Editing a minibinder against a Microvirga DUF6894 protein

The surface the binder covered ran along a strand near the C-terminus of the target, a DUF6894 domain-containing protein from Microvirga, and onto the helix and loop beside it. All structures and outcomes here were computed rather than measured, with each edit's effect inferred from how a structure-predicting model scored the interface.

The target sequence: MPLFYFDVIEDEKVIRDDHGVEYPDLEAAESEAARSAAEIGHDRFTKGNAREITVQVKDENRYLLLTVSVVMTVRKTVRALA

The starting binder, 83 residues long: SSVSSTEFTRLDHTVTIDIERDGDVVHVKVTADDNSDEVDDDDEGDDPKELVVEDDDGDALVKALVIVEGDTVLVFVFAVDRQ

Here is the predicted structure of the unmutated complex.
Amino acid sequence: MPLFYFDVIEDEKVIRDDHGVEYPDLEAAESEAARSAAEIGHDRFTKGNAREITVQVKDENRYLLLTVSVVMTVRKTVRALA
Amino acid sequence: SSVSSTEFTRLDHTVTIDIERDGDVVHVKVTADDNSDEVDDDDEGDDPKELVVEDDDGDALVKALVIVEGDTVLVFVFAVDRQ
């Protein structure tokens, strides 16, 4: 299976992936990037430590294949008569 | 019920997120330009609900993930840029 690298950008801070992970194809790697972006974003956005998370998916030669960016909005709601 | 609306621009699309809560049911509608998708969440489970707003050709314009945690609604909006 091909090797992909997942570098993370939290606003302006870059966190390089030194290990990489094998996936069957780019579609699988994209899905993982989206999941990872949401998971990281949930932690960072709720703590106010970032406003946008970007995951760069790179091939085994570190060439950029795609990016997945996520932002989050948070709304408090009221359970009327719940 | 409660109603809120958030608007922003992502990848040259105007994205609007409309959230309405009626008791235990949360309705989320995501609009990208003139196209939309919507979901209801009537469970307080941990399972995220996915929205995909598509253009007229069926290509995804915006993906979103909705998580309801009690009184708090989280909406993650994704953009993918392929090289």
């Amino acid at each position: 299976m091909p090797l992909f690298y997942f570098d993370v950008i939290e606003d302006e801070k870059v966190i390089r992936d030194d290990h990489g992970v094998e996936y069957p194809d780019l579609e699988a790697a994209e899905s993982e990037a989206a999941r990872s972006a949401a998971e990281i974003g949930h932690d960072r956005f709720t703590k106010g430590n970032a406003r946008e998370i970007t995951v760069q998916v790179k091939d085994e030669n570190r060439y950029l294949l795609l990016t997945v960016s996520v932002v989050m909005t948070v709304r408090k709601t009221v359970r009327a008569l719940a | 019920s409660s109603v809120s609306s958030t608007e922003f621009t992502r990848l040259d699309h105007t994205v609007t997120i409309d959230i309405e809560r009626d008791g235990d049911v949360v309705h989320v509608k995501v609009t990208a330009d003139d196209n939309s998708d919507e979901v209801d969440d009537d469970d307080e489970g941990d399972d995220p609900k996915e929205l995909v707003v598509e253009d007229d050709d069926g290509d995804a314009l915006v993906k979103a993930l909705v998580i309801v945690e009690g009184d708090t609604v989280l909406v993650f909006v994704f953009a993918v840029d392929r090289q």

The binder's last strand paired with the target's through backbone hydrogen bonds, from target Leu65 to Thr77. Binder Phe76 and Phe78 reached target His42 and Ala38, while charged side chains met target Glu30, Glu52 and Arg79. A script chose the edits, and this design served as the first running best.

1. The mutant E69D/D81T was predicted to bind far worse. The model could no longer place the binder with confidence. Binder Glu69 had only grazed target His42, and Asp81 had bonded to target Thr67 through its backbone, so the old contacts offered little explanation.

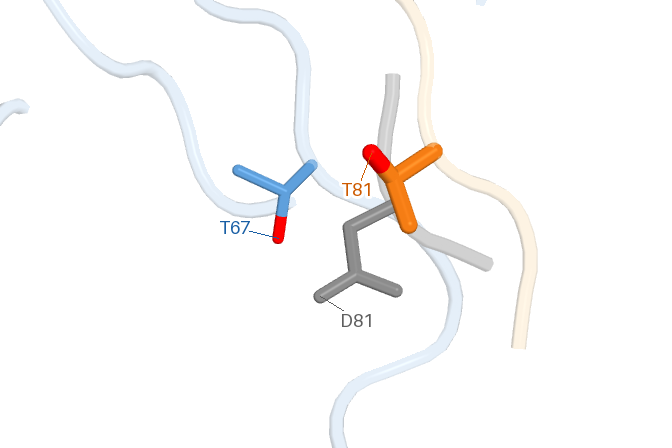
D81T beside target Thr67, with the old side chain in gray, the new one in orange and the target's residues in blue. Here and below, any dashes link polar atoms that lie close in one sampled model; the text counts only contacts that most of the models share.

2. L65A/E69Q/V77F was inferior by the score. Binder Phe77, in the pairing strand, kept the backbone bond to target Val71 and added side-chain contact, but binder Arg10 lost its hold on that valine. The ring may have crowded its neighbor. Neither Ala65 nor Gln69 steadily touched the target, though shortening Leu65 could have affected the binder's own fold.

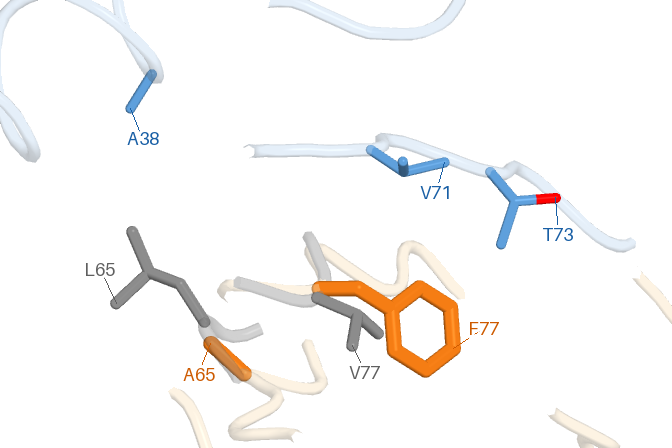
V77F and L65A, with target Ala38, Val71 and Thr73.

3. The edits S1L/E44W were predicted to be harmful. Binder Ser1, at the chain's tip, had brushed target Ala80, loop residue Glu44 had no steady partner, and neither replacement found one. Binder Ser2 lost its hydrogen bond to target Val78, and Arg10 and Arg21 lost some packing, suggesting an indirect effect.

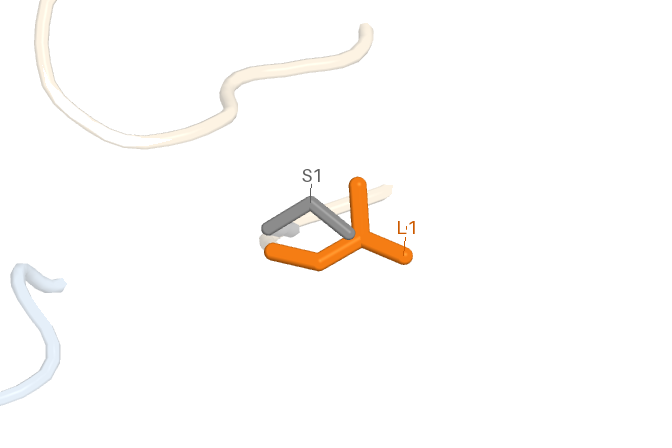
S1L with the old binder laid onto the new pose, and no target residue near enough to draw.

4. R21Q/V77W was predicted to destabilize the complex severely. No reliable arrangement emerged. Binder Arg21, in the second strand, had hydrogen-bonded to target Thr77 and rested against Arg79 despite their like charges. Losing those contacts may have mattered, as may forcing a second, still larger ring into position 77.

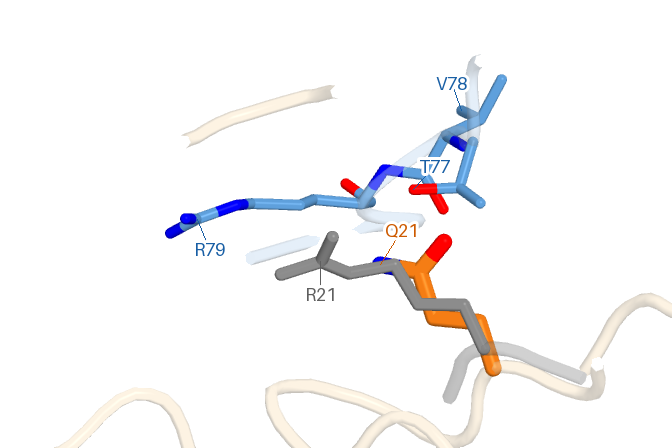
R21Q laid onto the earlier design's pose, with target Thr77, Val78 and Arg79.

5. S2D/V80T/D81E was predicted to bind better, and became the running best. Binder Asp2, in the first strand, kept the hydrogen bond to the backbone of target Val78 and added packing against Thr77 and Val78. Binder Thr80 still touched target Val68, as valine had, while its hydroxyl allowed a hydrogen bond to target Glu30. Glu81 preserved the backbone pairing. Threonine plausibly suited a partly polar site, but the credit belonged to the three edits together.

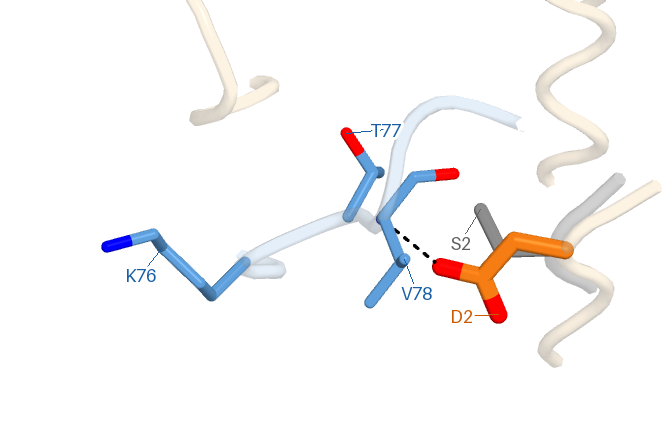
S2D with target Lys76, Thr77 and Val78.

6. By the score, D71H/E81L was far inferior. Both positions kept their backbone bonds, but His71, in the loop before the pairing strand, lacked the aspartate's salt bridge to target Arg79. Binder Arg21 also left that arginine. Removing an acid from this basic spot was a likely cost, although Leu81 could have contributed.

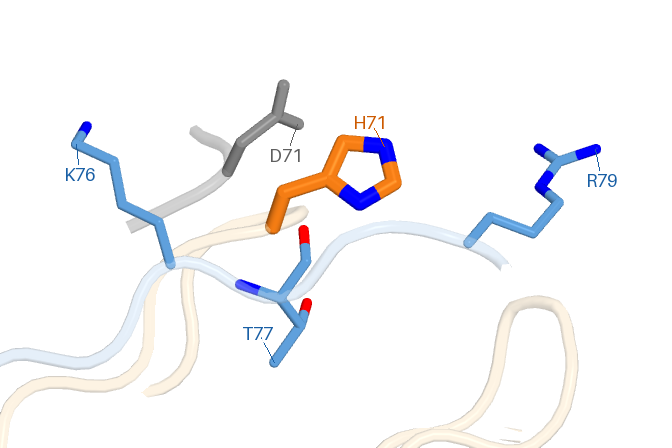
D71H with target Lys76, Thr77 and Arg79.

7. I17V/G23L/F78R was predicted to be very harmful. The binder's placement became uncertain. Its Ile17 had rested on target Thr73, Gly23 had skimmed Arg79 and Ala80, and Phe78 had covered Ala38 and Val70. A charge on that nonpolar patch was the obvious suspect, though replacing a loop glycine can also strain a fold.

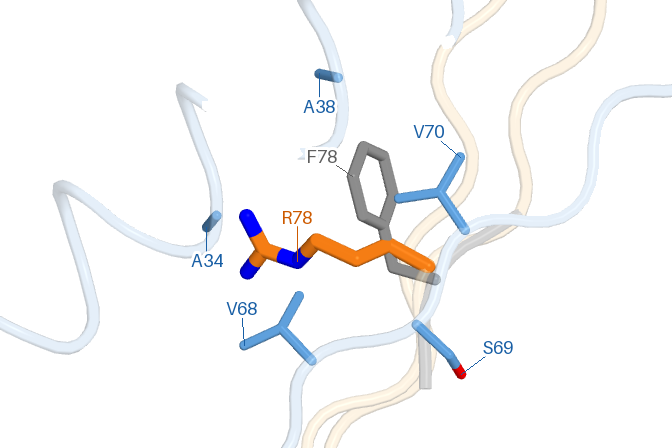
F78R with target Ala34, Ala38, Val68, Ser69 and Val70.

8. The mutant T72W/T80M was predicted to bind worse. At the start of the pairing strand, binder Trp72 lay across target Val74, Arg75 and Lys76, which threonine had scarcely reached. Met80 still touched target Glu30 and Val68 but gave up the hydrogen bond, and binder Arg82 left target Leu66. Extra contact did not make a better design.

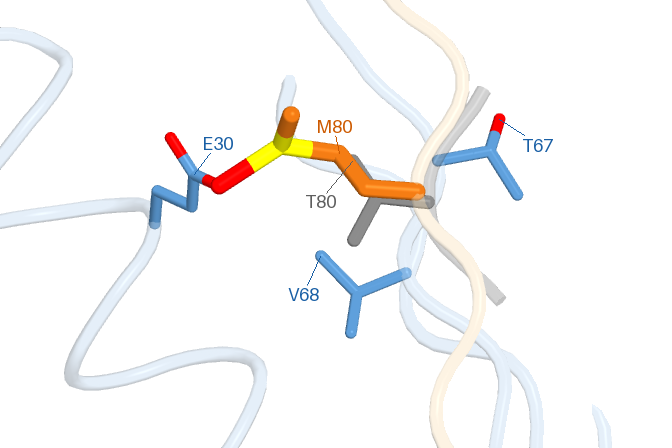
T80M with target Glu30, Thr67 and Val68.

9. S4Y/T80V was predicted to destabilize the complex. Binder Tyr4 leaned on target Arg75 and Thr77, where serine had made little contact, while Asp2 lost both its packing on Thr77 and its bond to Val78. The ring may have displaced it. Returning to Val80 also removed the hydrogen bond to target Glu30, so either edit could have been responsible.

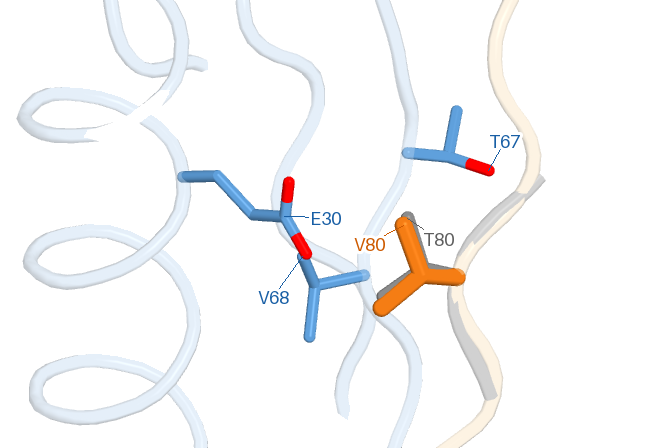
T80V with target Glu30, Thr67 and Val68.

10. D24W/L74T/E81L proved far inferior by the score. The model found no trustworthy pose. Binder loop residue Asp24 had formed a salt bridge with target Arg79, and Leu74, in the pairing strand, had covered target Met72 and Val74. The edits thus removed an acid near that arginine, shrank a hydrophobic contact and again put leucine at position 81.

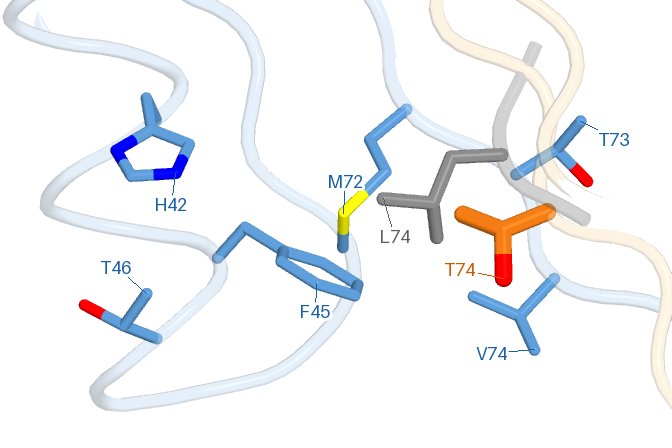
L74T with target His42, Phe45, Thr46, Met72, Thr73 and Val74.

11. L74F/A79N was predicted to be harmless, though no improvement. Binder Phe74 kept target Val74 and traded Met72 for His42 and Phe45, while binder Phe76 gave up Phe45 and gained Ala38. Asn79 maintained the backbone bond to target Ser69. This hydrophobic patch apparently accepted more than one packing arrangement.

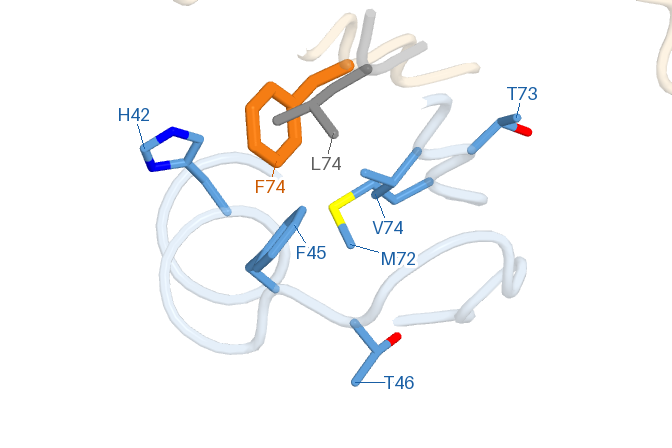
L74F with target His42, Phe45, Thr46, Met72, Thr73 and Val74.

12. The score left V73A/T80E about level with the running best. Binder Ala73 kept the backbone bond to target Arg75. Glu80 still touched target Val68 but replaced the hydrogen bond to Glu30 with a nearby like charge. Meanwhile, binder Asp2 exchanged its Thr77 and Val78 contacts for a salt bridge to Arg75, perhaps compensating. The hydrogen bond at position 80 therefore seemed dispensable.

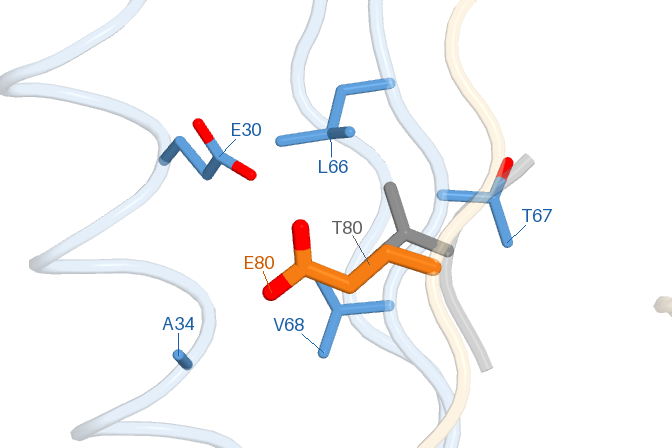
T80E with target Glu30, Ala34, Leu66, Thr67 and Val68.

13. L74G/T80S was predicted to bind worse. Binder Gly74 had no side chain to cover target Met72 and Val74, and glycine generally weakens strands. Ser80 kept the hydrogen bond to target Glu30 but lost the packing on it and on Val68. Binder Arg10 also lost its bonds to target Ser69. Both edits stripped away packing, a likely reason for the decline.

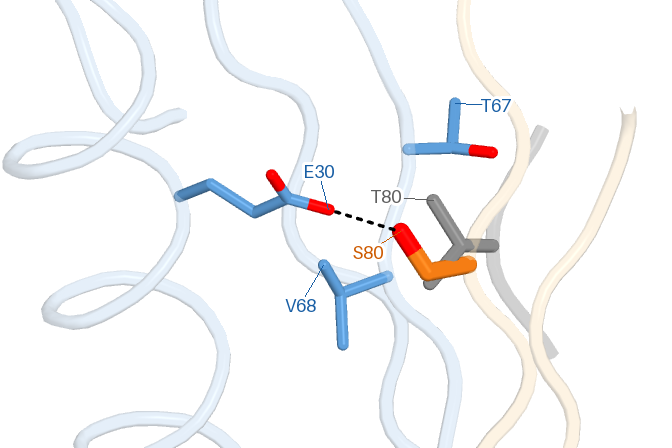
T80S with target Glu30, Thr67 and Val68.

14. R10V/F78I was predicted to stabilize the complex, and took over as the running best. Binder Val10, in the first strand, gave up arginine's salt bridge to target Glu52 and hydrogen bonds to Ser69, and simply packed against Ser69 and Val71. Ile78 kept target Val70 but not Ala38. Binder Phe8 gained target Thr73, while Thr80 lost its bond to Glu30. Valine and isoleucine both favor strands, which may have outweighed the lost polar contacts.

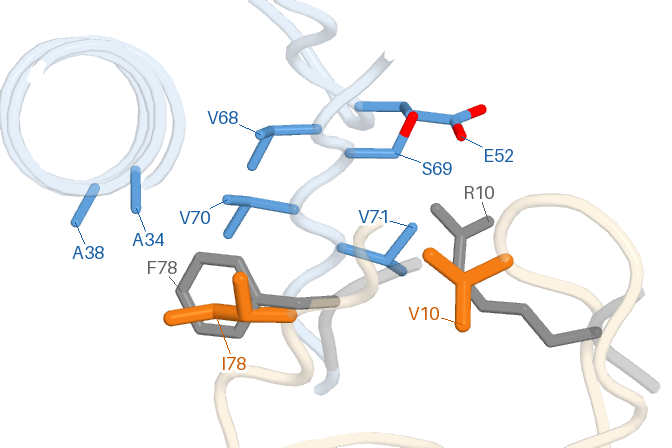
R10V and F78I with target Ala34, Ala38, Glu52, Val68, Ser69, Val70 and Val71.

15. L11W/Q83L was inferior by the score. Binder Trp11, in a loop, retained leucine's contacts with target Thr67 and Ser69 and added a hydrogen bond to the serine, but neighboring Val10 lost contact there. Terminal Leu83 kept target Leu64 and the backbone bond to Leu65, yet no longer packed against Leu65. Another large ring had possibly gained at a neighbor's expense.

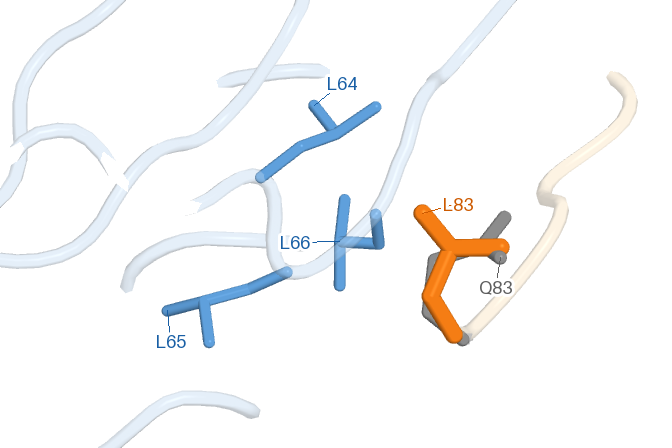
Q83L with target Leu64, Leu65 and Leu66.

16. D22E/E81R was predicted to be essentially neutral. Binder position 22, in the second strand, had no steady partner either way. Arg81 kept the backbone bond to target Thr67, although Arg82 slipped off target Leu66. The sign of the charge at position 81 appeared to matter little.

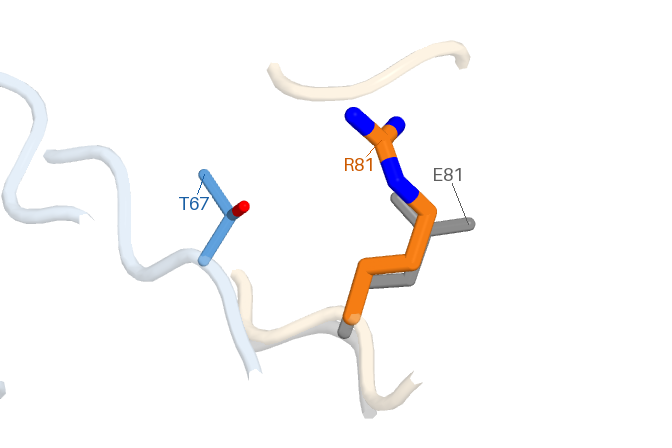
E81R beside target Thr67.

17. T14D/A60V was predicted to be helpful, and became the running best. Neither binder position, one in the second strand and one in a loop, steadily touched the target before or after. Elsewhere, binder Phe76 traded target Phe45 for Ala38 and Val70, and Thr80 regained its bond to Glu30, while Leu74 and Val75 lost some packing. The benefit was presumably indirect, and the contacts did not establish its cause.

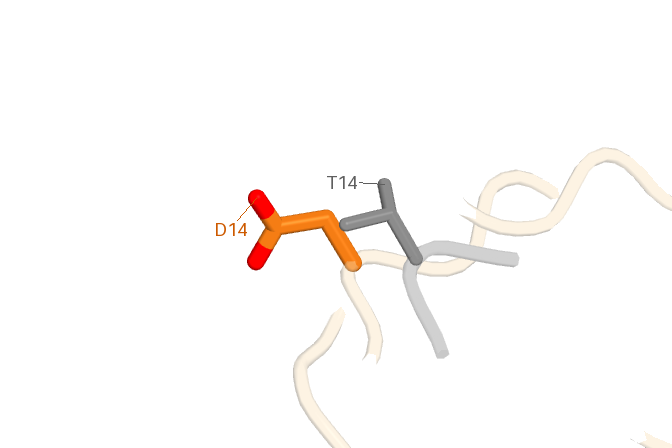
T14D, with no target residue near enough to draw.

That mutant was the best overall, carrying S2D/R10V/T14D/A60V/F78I/V80T/D81E. It was far superior to the start by the score, and its interface was predicted with confidence.

The final sequence: SDVSSTEFTVLDHDVTIDIERDGDVVHVKVTADDNSDEVDDDDEGDDPKELVVEDDDGDVLVKALVIVEGDTVLVFVIATERQ

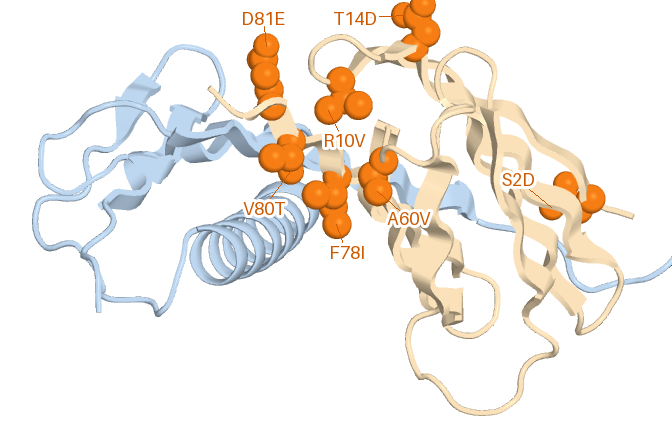
The whole final complex, with the target pale blue, the binder pale orange and the side chains that differ from the start as orange spheres.

What, then, did this target want? The predictions favored a continuous backbone pairing through binder positions 71, 73, 75, 77, 79, 81 and 83. Between those bonds, they favored hydrophobic side chains: leucine or phenylalanine at 74, and phenylalanine at 76 and isoleucine at 78 over target Ala38, His42, Val70 and Met72. Binder Phe8, Val10 and Ile17 covered target Ser69, Val71 and Thr73.

Around this center, the favored design matched charges, with binder Asp24, Asp43 and Asp71 at target Arg79, Asp2 at Arg75, and Arg82 at Glu30. Threonine suited position 80, although glutamate was tolerated, and position 81 accepted either charge.

The predictions disfavored mutants that removed acids near target Arg79, shrank binder position 74, put arginine at 78, placed leucine or threonine at 81, or added large rings at 4, 11, 72 or 77. Since every mutant combined edits, each of these single-position preferences remained an inference.